Biochemist: What surface does this nanobody cover on its target, a DUF4087 domain-containing protein from Alphaproteobacteria?

Target: MPGLSILFFLLASPLETRCGWLDNPSPANWWLTDRDGEWVLMLQGAHDRNGFIDAPWDTGAGDWVETNGSYGYGCGCFIGSVDPATGWATSVIRVQPLPLAQCRQDPALPPR

Starting nanobody: EVQLVESGGGLVQAGGSLRLSCVASGIILGRNIIAWYRQPPGNERDWVATIFRTTLLYADSVKGRFTVSRDNAKNTLYLQMNSLEPEDTATYYCWDENNYIWGQGTLVTVSS

In silico complex, binder last:
Amino acid sequence: MPGLSILFFLLASPLETRCGWLDNPSPANWWLTDRDGEWVLMLQGAHDRNGFIDAPWDTGAGDWVETNGSYGYGCGCFIGSVDPATGWATSVIRVQPLPLAQCRQDPALPPR
Amino acid sequence: EVQLVESGGGLVQAGGSLRLSCVASGIILGRNIIAWYRQPPGNERDWVATIFRTTLLYADSVKGRFTVSRDNAKNTLYLQMNSLEPEDTATYYCWDENNYIWGQGTLVTVSS
Repeated sequence: MPGLSILFFLLASPLETRCGWLDNPSPANWWLTDRDGEWVLMLQGAHDRNGFIDAPWDTGAGDWVETNGSYGYGCGCFIGSVDPATGWATSVIRVQPLPLAQCRQDPALPPR
Repeated sequence: EVQLVESGGGLVQAGGSLRLSCVASGIILGRNIIAWYRQPPGNERDWVATIFRTTLLYADSVKGRFTVSRDNAKNTLYLQMNSLEPEDTATYYCWDENNYIWGQGTLVTVSS
């Protein structure tokens, strides 16, 4: 019974779509805020790889609000998985930008 | 109203130590992604360190010398700075990544 088989089962978290505020307020810092909280996609200085850097973004880039030079926030989804204990996304397969209205109209999200 | 107030800056000799504080009101620091930045005279703001839940991240220039900690009961973030060098001279800012709020800053001057 090889231990490698156990590792594959531990990594088989279901893929899900999480939608909300897509934040990039400063260089190399990205996360998504949905109804369940903040899910970190990238933090400056972190060595973890979840696929976010190379993940494709769907067409129709979505609206962007600049809060710090070109950095700021938009609305979007990511497809992947998360670890609720750490607040990190553990896989990021794709990013889907959305119009700001979708997040602004969602009562489960903090207002912006 | 969300506020971040830094304190603890001052004049210190090279090789010395200093501890900065960032007291928050209107937010719970323990949930947010909070960072220290610094702005040397005549230069742009540089990232120093970030705390998010149990994740602690440091810029290469300060690793081993600076330590971030949080006292959740006092809603206060600390930056312990050891082995200070003249190049550490800057105004130090506390930054709430989630709310896009800067503190007013506290000046640190390291004399040779």

Structural biologist: It covers a patch of strands and loops. The target's strands supply Asp23, Trp31, Val40, Gly87 and Trp88, while its loops supply Pro25, Ser26, Leu43 through Ala46, Thr67 and Pro84. Numbering is sequential along each chain, with no antibody scheme. Every structure and every effect on binding here comes from computation, not from measurement.

Biochemist: The first trial changes the binder's Arg53 to Leu, in CDR2. What happens?

Structural biologist: It is predicted to impair binding severely. Arg53 hydrogen-bonds to the backbone of the target's Pro84, and the variant has no reliable placement on the target. A leucine side chain cannot donate a hydrogen bond, which may be the reason.

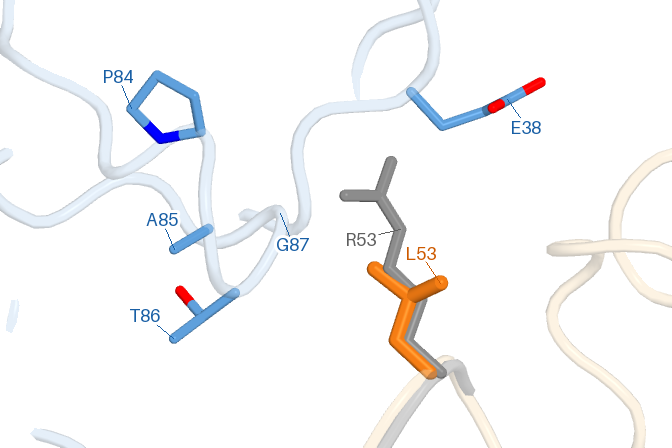
Arg53 to Leu near target Pro84 and Thr86, with the old side chain gray, the new one orange and target residues blue. Only one of the repeated predictions is pictured each time, with dashes for its possible hydrogen bonds; only those that persist from model to model count as bonds in the text.

Biochemist: What about Leu57 to His in CDR2, with Tyr100 to Pro in CDR3?

Structural biologist: That pair is predicted to be very harmful. Leu57 rests against the target's Leu43 and Ala46, while Tyr100 hydrogen-bonds to its Asp23 and touches Pro25 and Thr67. Histidine brings polarity to a greasy spot, and proline constrains the backbone. Either could explain why no convincing complex emerges.

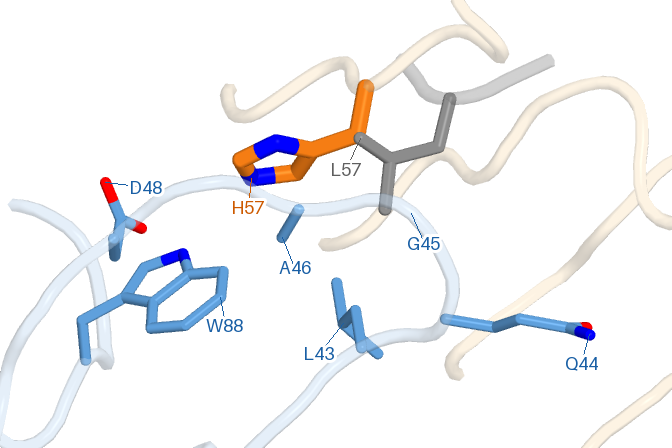
Leu57 to His beside target Leu43, Ala46 and Trp88.

Biochemist: And Leu57 to His with Tyr100 to Lys?

Structural biologist: This variant is also predicted to bind far more weakly. Lysine could in principle pair with the target's Asp23, but the binder's position is too uncertain to tell. Suspicion falls on the shared histidine, though both trials also remove the tyrosine.

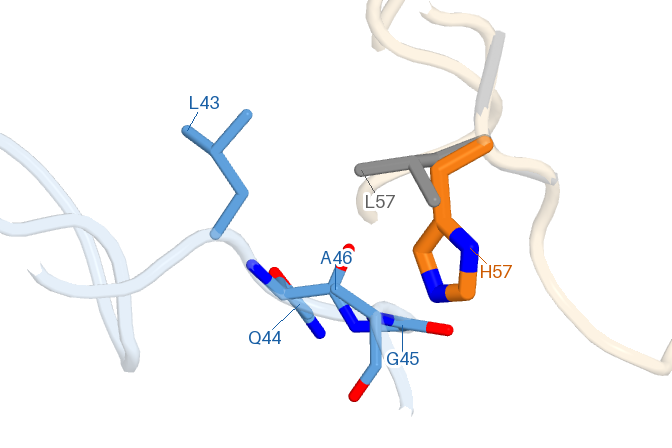
Leu57 to His, laid onto the earlier design's pose, near target Leu43 and Ala46.

Biochemist: How does Gly30 to Ile, in CDR1, fare?

Structural biologist: It is predicted to be harmless, with no real gain. Neither residue makes lasting contact with the target, so the added bulk apparently has nothing to act on. The starting design remains the incumbent, meaning the best so far.

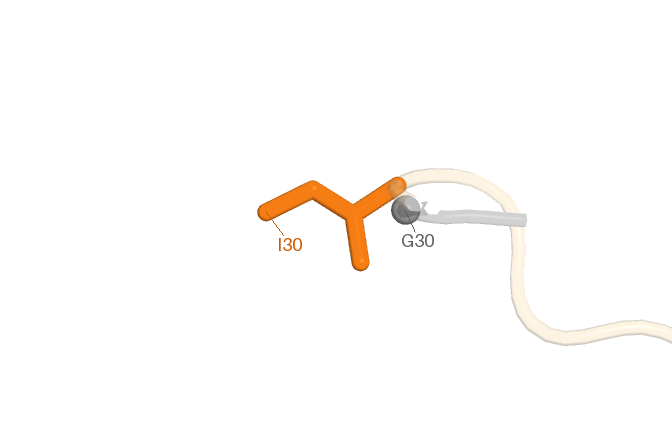
Gly30 to Ile, with no target residue close enough to draw.

Biochemist: Suppose CDR2 takes both Phe52 to Thr and Leu57 to His.

Structural biologist: Binding is predicted to be greatly impaired. Phe52 lies against the target's Val40 and Gly87, where a flat ring can settle close to the strands. Threonine offers much less surface. Both substitutions reduce the hydrophobic character of CDR2, which plausibly explains the lack of a dependable binding mode.

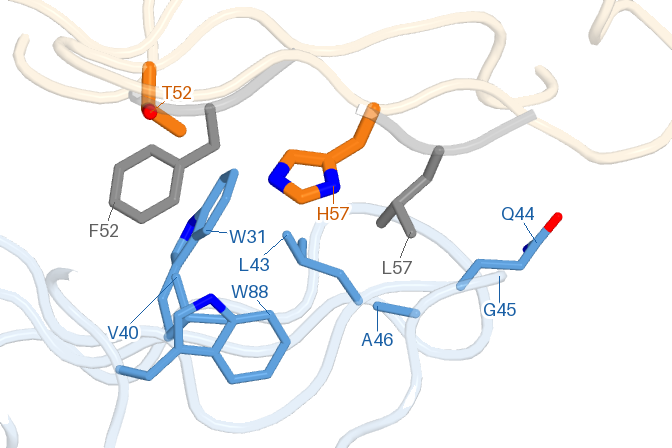
Leu57 to His and Phe52 to Thr near target Val40, Leu43 and Ala46.

Biochemist: What follows from Phe52 to Pro, with Glu97 to Asp in CDR3?

Structural biologist: Together they are predicted to be very harmful. Glu97 lies against the target's Pro25 and Trp31 and hydrogen-bonds to Ser26; aspartate keeps the charge with less reach. Proline removes the aromatic ring at 52 and may distort CDR2. With no trustworthy complex, the two effects cannot be separated.

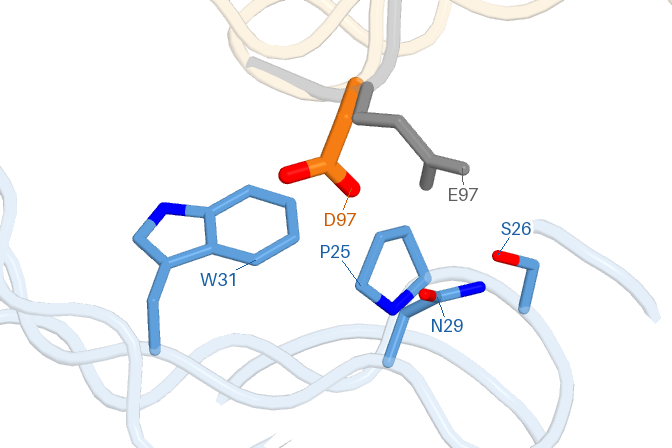
Glu97 to Asp, laid onto the earlier design's pose, near target Pro25, Ser26 and Trp31.

Biochemist: And Glu97 to Asp with Arg31 to His, in CDR1?

Structural biologist: Much weaker binding is predicted, and the orientation is again unresolved. The binder's Arg31 has no persistent target contact, which points tentatively to the aspartate. Its shorter chain may hold the charge awkwardly near the target's Trp31, although an indirect role for the arginine remains possible.

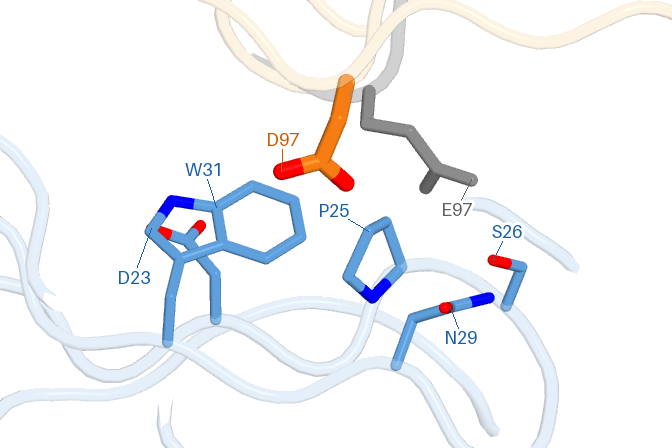
Glu97 to Asp, laid onto the earlier design's pose, beside target Ser26, Asn29 and Trp31.

Biochemist: How about Leu57 to Phe with Tyr100 to Leu?

Structural biologist: The combination is predicted to impair binding heavily, and it yields no credible arrangement. Phenylalanine is hydrophobic but may be too bulky beside the target's Leu43 and Ala46. Leucine at 100 cannot reproduce the hydrogen bond to Asp23. Neither change is tested alone.

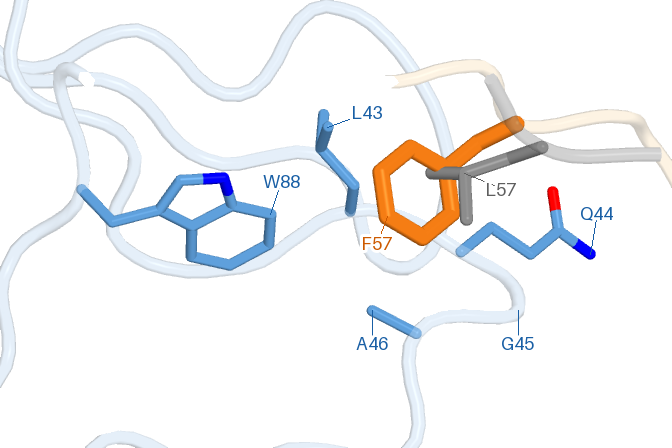
Leu57 to Phe beside target Leu43, Ala46 and Trp88.

Biochemist: What does Ile33 to Phe do in CDR1?

Structural biologist: On its own, it is predicted to be very harmful. Ile33 fits against the target's Trp31 and Leu43, and the variant has no well-defined docking position. Since both side chains are hydrophobic, I infer a problem of shape, with the rigid ring needing more room.

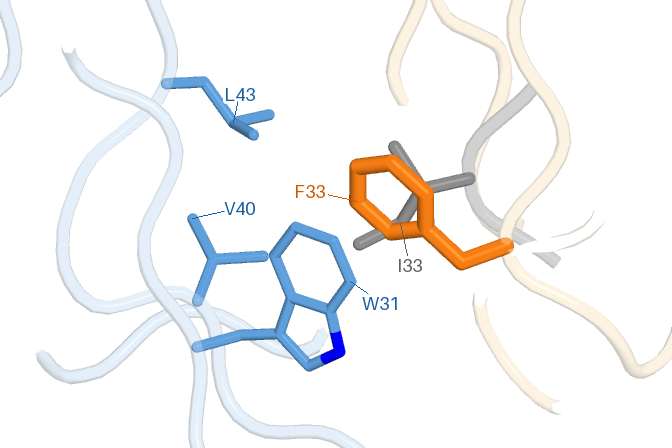
Ile33 to Phe among target Trp31, Val40 and Leu43.

Biochemist: And Glu97 to Met?

Structural biologist: This design is predicted to bind much more tightly, and it becomes the incumbent. Methionine gives up glutamate's hydrogen bond to the target's Ser26 and its contact with Pro25, but keeps Trp31 and reaches Asn29. The binder's Trp95 now settles against Pro25 and Ser26. A long, neutral side chain probably suits the tryptophan surface better than a carboxylate, which is costly to strip of water. That would also fit the poor showing of the aspartate variants.

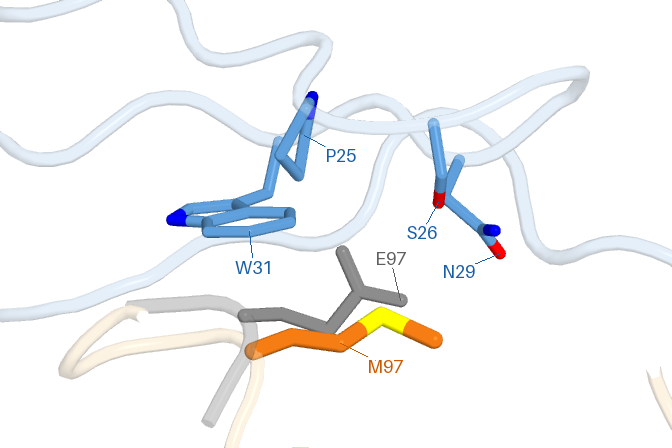
Glu97 to Met near target Pro25, Ser26, Asn29 and Trp31.

Biochemist: With Met97 in place, what about Phe52 to His and Tyr100 to Arg?

Structural biologist: They are predicted to impair binding. Phe52 contacts the target's Val40, Leu43 and Gly87 in the incumbent, whereas histidine only grazes that area. Arg100 forms a salt bridge with Asp23, hydrogen-bonds to Thr67 and leans on Tyr73, but it also approaches the target's positively charged Arg112. Looser packing, repulsion or both may outweigh the new bonds.

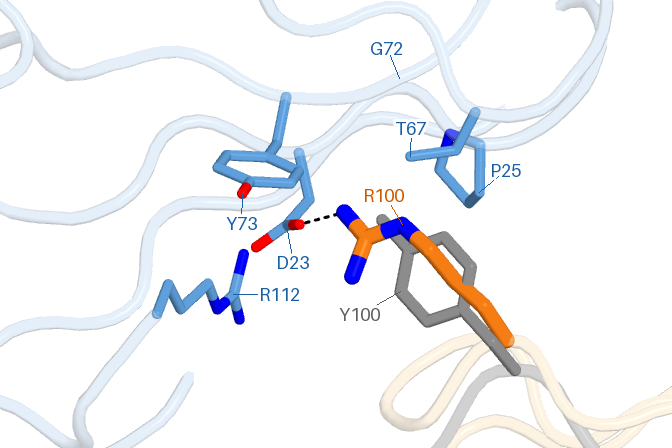
Tyr100 to Arg among target Asp23, Thr67, Tyr73 and Arg112.

Biochemist: And Leu57 to Ser, with Asn98 to Gly in CDR3?

Structural biologist: The pair is predicted to be very harmful, leaving no reliable model of the complex. Serine is too small and polar to replace leucine against the target's Leu43 and Ala46. Asn98 only brushes Trp31 and Glu38, so I suspect position 57 more, though glycine could loosen CDR3.

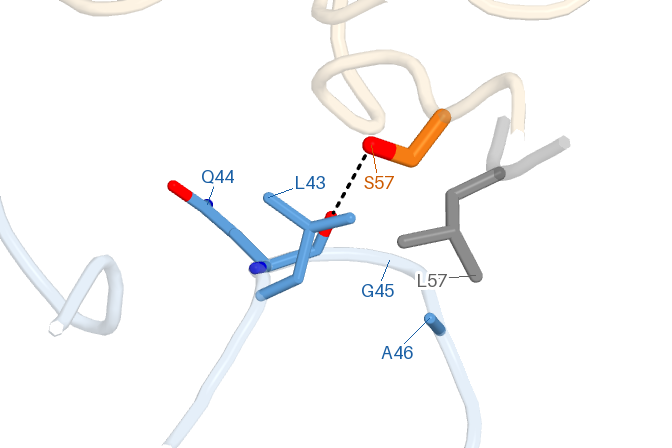
Leu57 to Ser near target Leu43 and Ala46.

Biochemist: What happens with Tyr100 to Ser alone?

Structural biologist: It is predicted to be harmless, and the incumbent stays. Serine loses the hydrogen bond to the target's Asp23 and the contacts with Pro25 and Thr67, with no steady replacement. The contacts do not explain this tolerance. Tyrosine is evidently dispensable in this background, which cautions against blaming its loss for the earlier paired results.

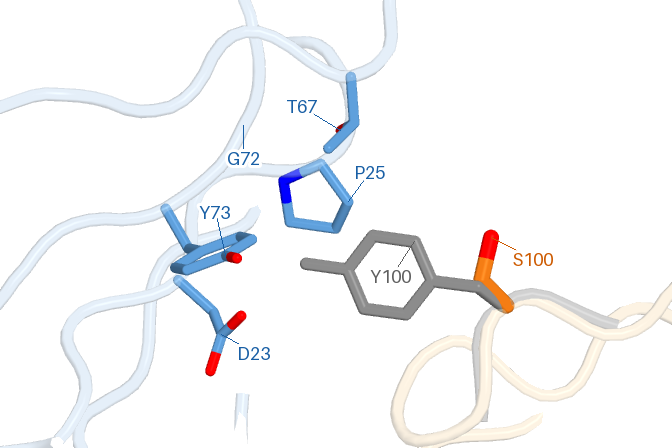
Tyr100 to Ser near target Asp23, Pro25 and Thr67.

Biochemist: How do Thr54 to Glu, in CDR2, and Asn98 to Thr fare?

Structural biologist: They are predicted to improve binding, and both join Met97 in the new incumbent. Position 54 has no stable target contact before or after. Thr98 sits against the target's Glu38, which asparagine only skimmed. The binder's Ile33 trades Leu43 for Glu38, while Tyr100 nestles against Asp23 and gains a hydrogen bond to the backbone of Gly72. Branched threonine may help seat CDR3, but the credit belongs to the pair.

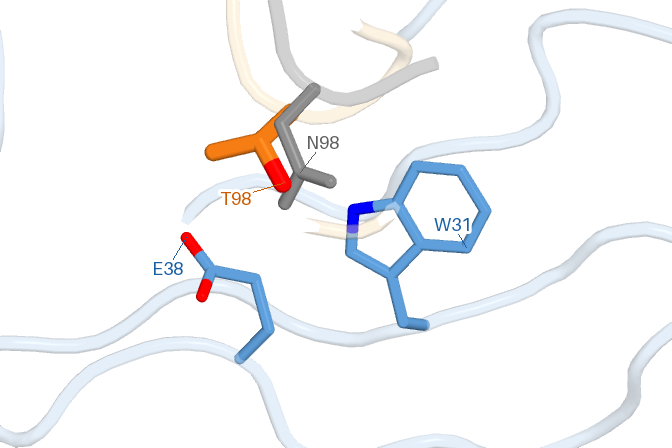
Asn98 to Thr beside target Trp31 and Glu38.

Biochemist: From there, what about Ile33 to Val with Tyr100 to Phe?

Structural biologist: This variant is predicted to bind far more weakly. The shorter valine keeps the target's Trp31 but loses Glu38. Lacking the hydroxyl, Phe100 loses the hydrogen bonds to Asp23 and Gly72 and touches only Tyr73 and Arg112. The binder's Arg53 gains contact with Gly87, apparently without compensating. Given the tolerance for serine at 100, either valine is costly or the tyrosine matters more in this incumbent.

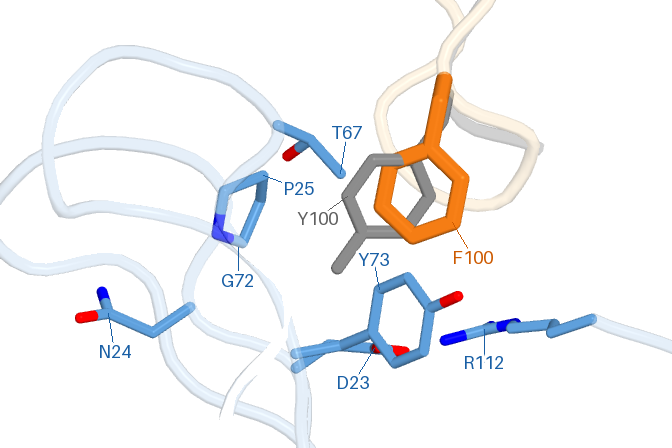
Tyr100 to Phe near target Asp23, Gly72, Tyr73 and Arg112.

Biochemist: And Arg31 to Asn with Thr98 to Gly?

Structural biologist: Those substitutions are predicted to be harmful. Asn31 makes only a glancing contact with the target's Glu38, where arginine had no steady partner. Gly98 gives up threonine's contact with Glu38 and merely skims Trp31 and Arg112. That is consistent with a useful side chain at 98, without isolating its effect.

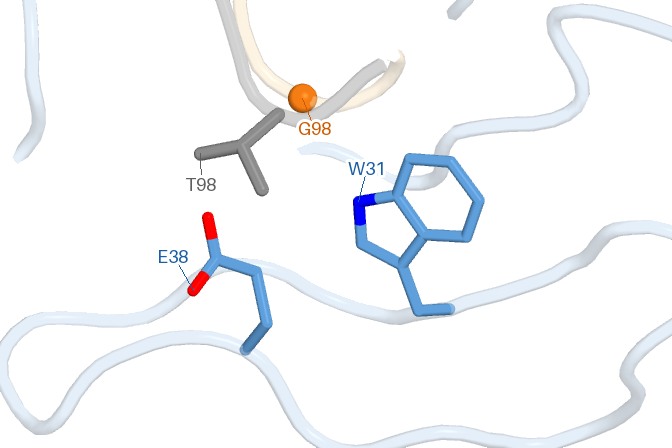
Thr98 to Gly near target Trp31 and Glu38.

Biochemist: What comes of Arg53 to Leu together with Tyr100 to Phe?

Structural biologist: Binding is predicted to be severely impaired. Leu53 keeps arginine's contact with the target's Thr86 but loses the hydrogen bond to Pro84. Phe100 touches only Arg112, with tyrosine's hydrogen bonds gone. The leucine is already very unfavorable by itself in the starting design, so it could account for much of this.

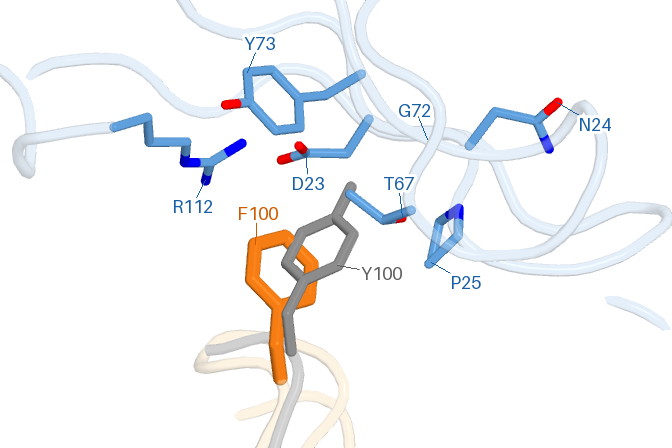
Tyr100 to Phe near target Asp23, Pro25, Gly72 and Arg112.

Biochemist: And Phe52 to Glu?

Structural biologist: That is predicted to be very harmful, and the binder finds no consistent position. A carboxylate replaces the ring over the target's Val40 and Gly87, a nonpolar surface with the acidic Glu38 nearby. Lost packing is a plausible theme across all the position 52 variants, with charge perhaps adding to the cost here.

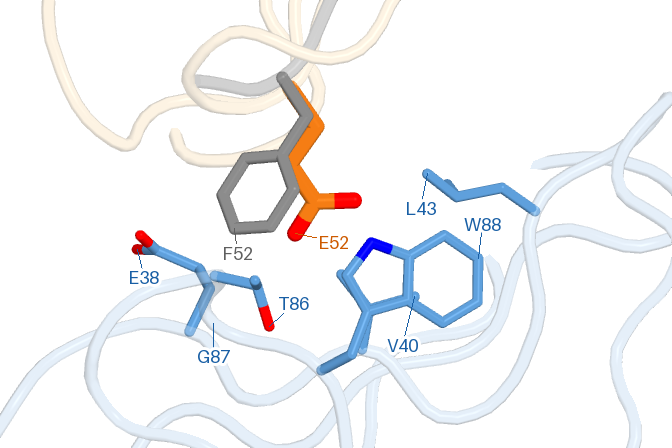
Phe52 to Glu, laid onto the earlier design's pose, near target Glu38, Val40 and Gly87.

Biochemist: Which design is best overall?

Structural biologist: The one carrying Thr54 to Glu, Glu97 to Met and Asn98 to Thr. It is predicted to bind much more tightly than the start, and its modelled interface is confident.

Final nanobody: EVQLVESGGGLVQAGGSLRLSCVASGIILGRNIIAWYRQPPGNERDWVATIFRETLLYADSVKGRFTVSRDNAKNTLYLQMNSLEPEDTATYYCWDMTNYIWGQGTLVTVSS

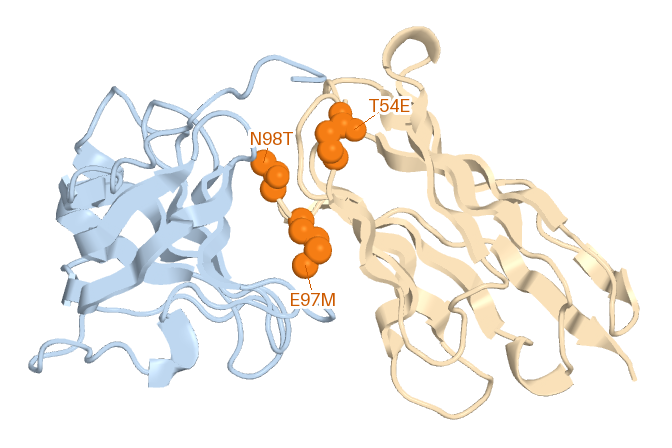
The final complex, with the target pale blue, the binder pale orange and the side chains that differ from the start as orange spheres.

Biochemist: So what does this target want from a binder?

Structural biologist: The predictions favor well-fitted hydrophobic side chains on the binder: Met97 and Ile33 against the target's Trp31, Phe52 over Val40 and Gly87, and Leu57 beside Leu43 and Ala46. They also favor Arg53 bonding to the backbone of Pro84 and, less certainly, Thr98 against Glu38. Tyr100 hydrogen-bonds to Asp23 and Gly72, although serine is tolerated there in an earlier background.

Other binder contacts are present but untested: Trp95 on Pro25 and Ser26, Trp47 on Gln44 and Gly45, and hydrogen bonds from Tyr37 to Ser26 and Thr55 to Trp88.

Single substitutions argue against an acid at 52 or 97, phenylalanine at 33 and leucine at 53. Paired ones add caution about polar or bulkier residues at 57, valine at 33, glycine at 98 and phenylalanine at 100.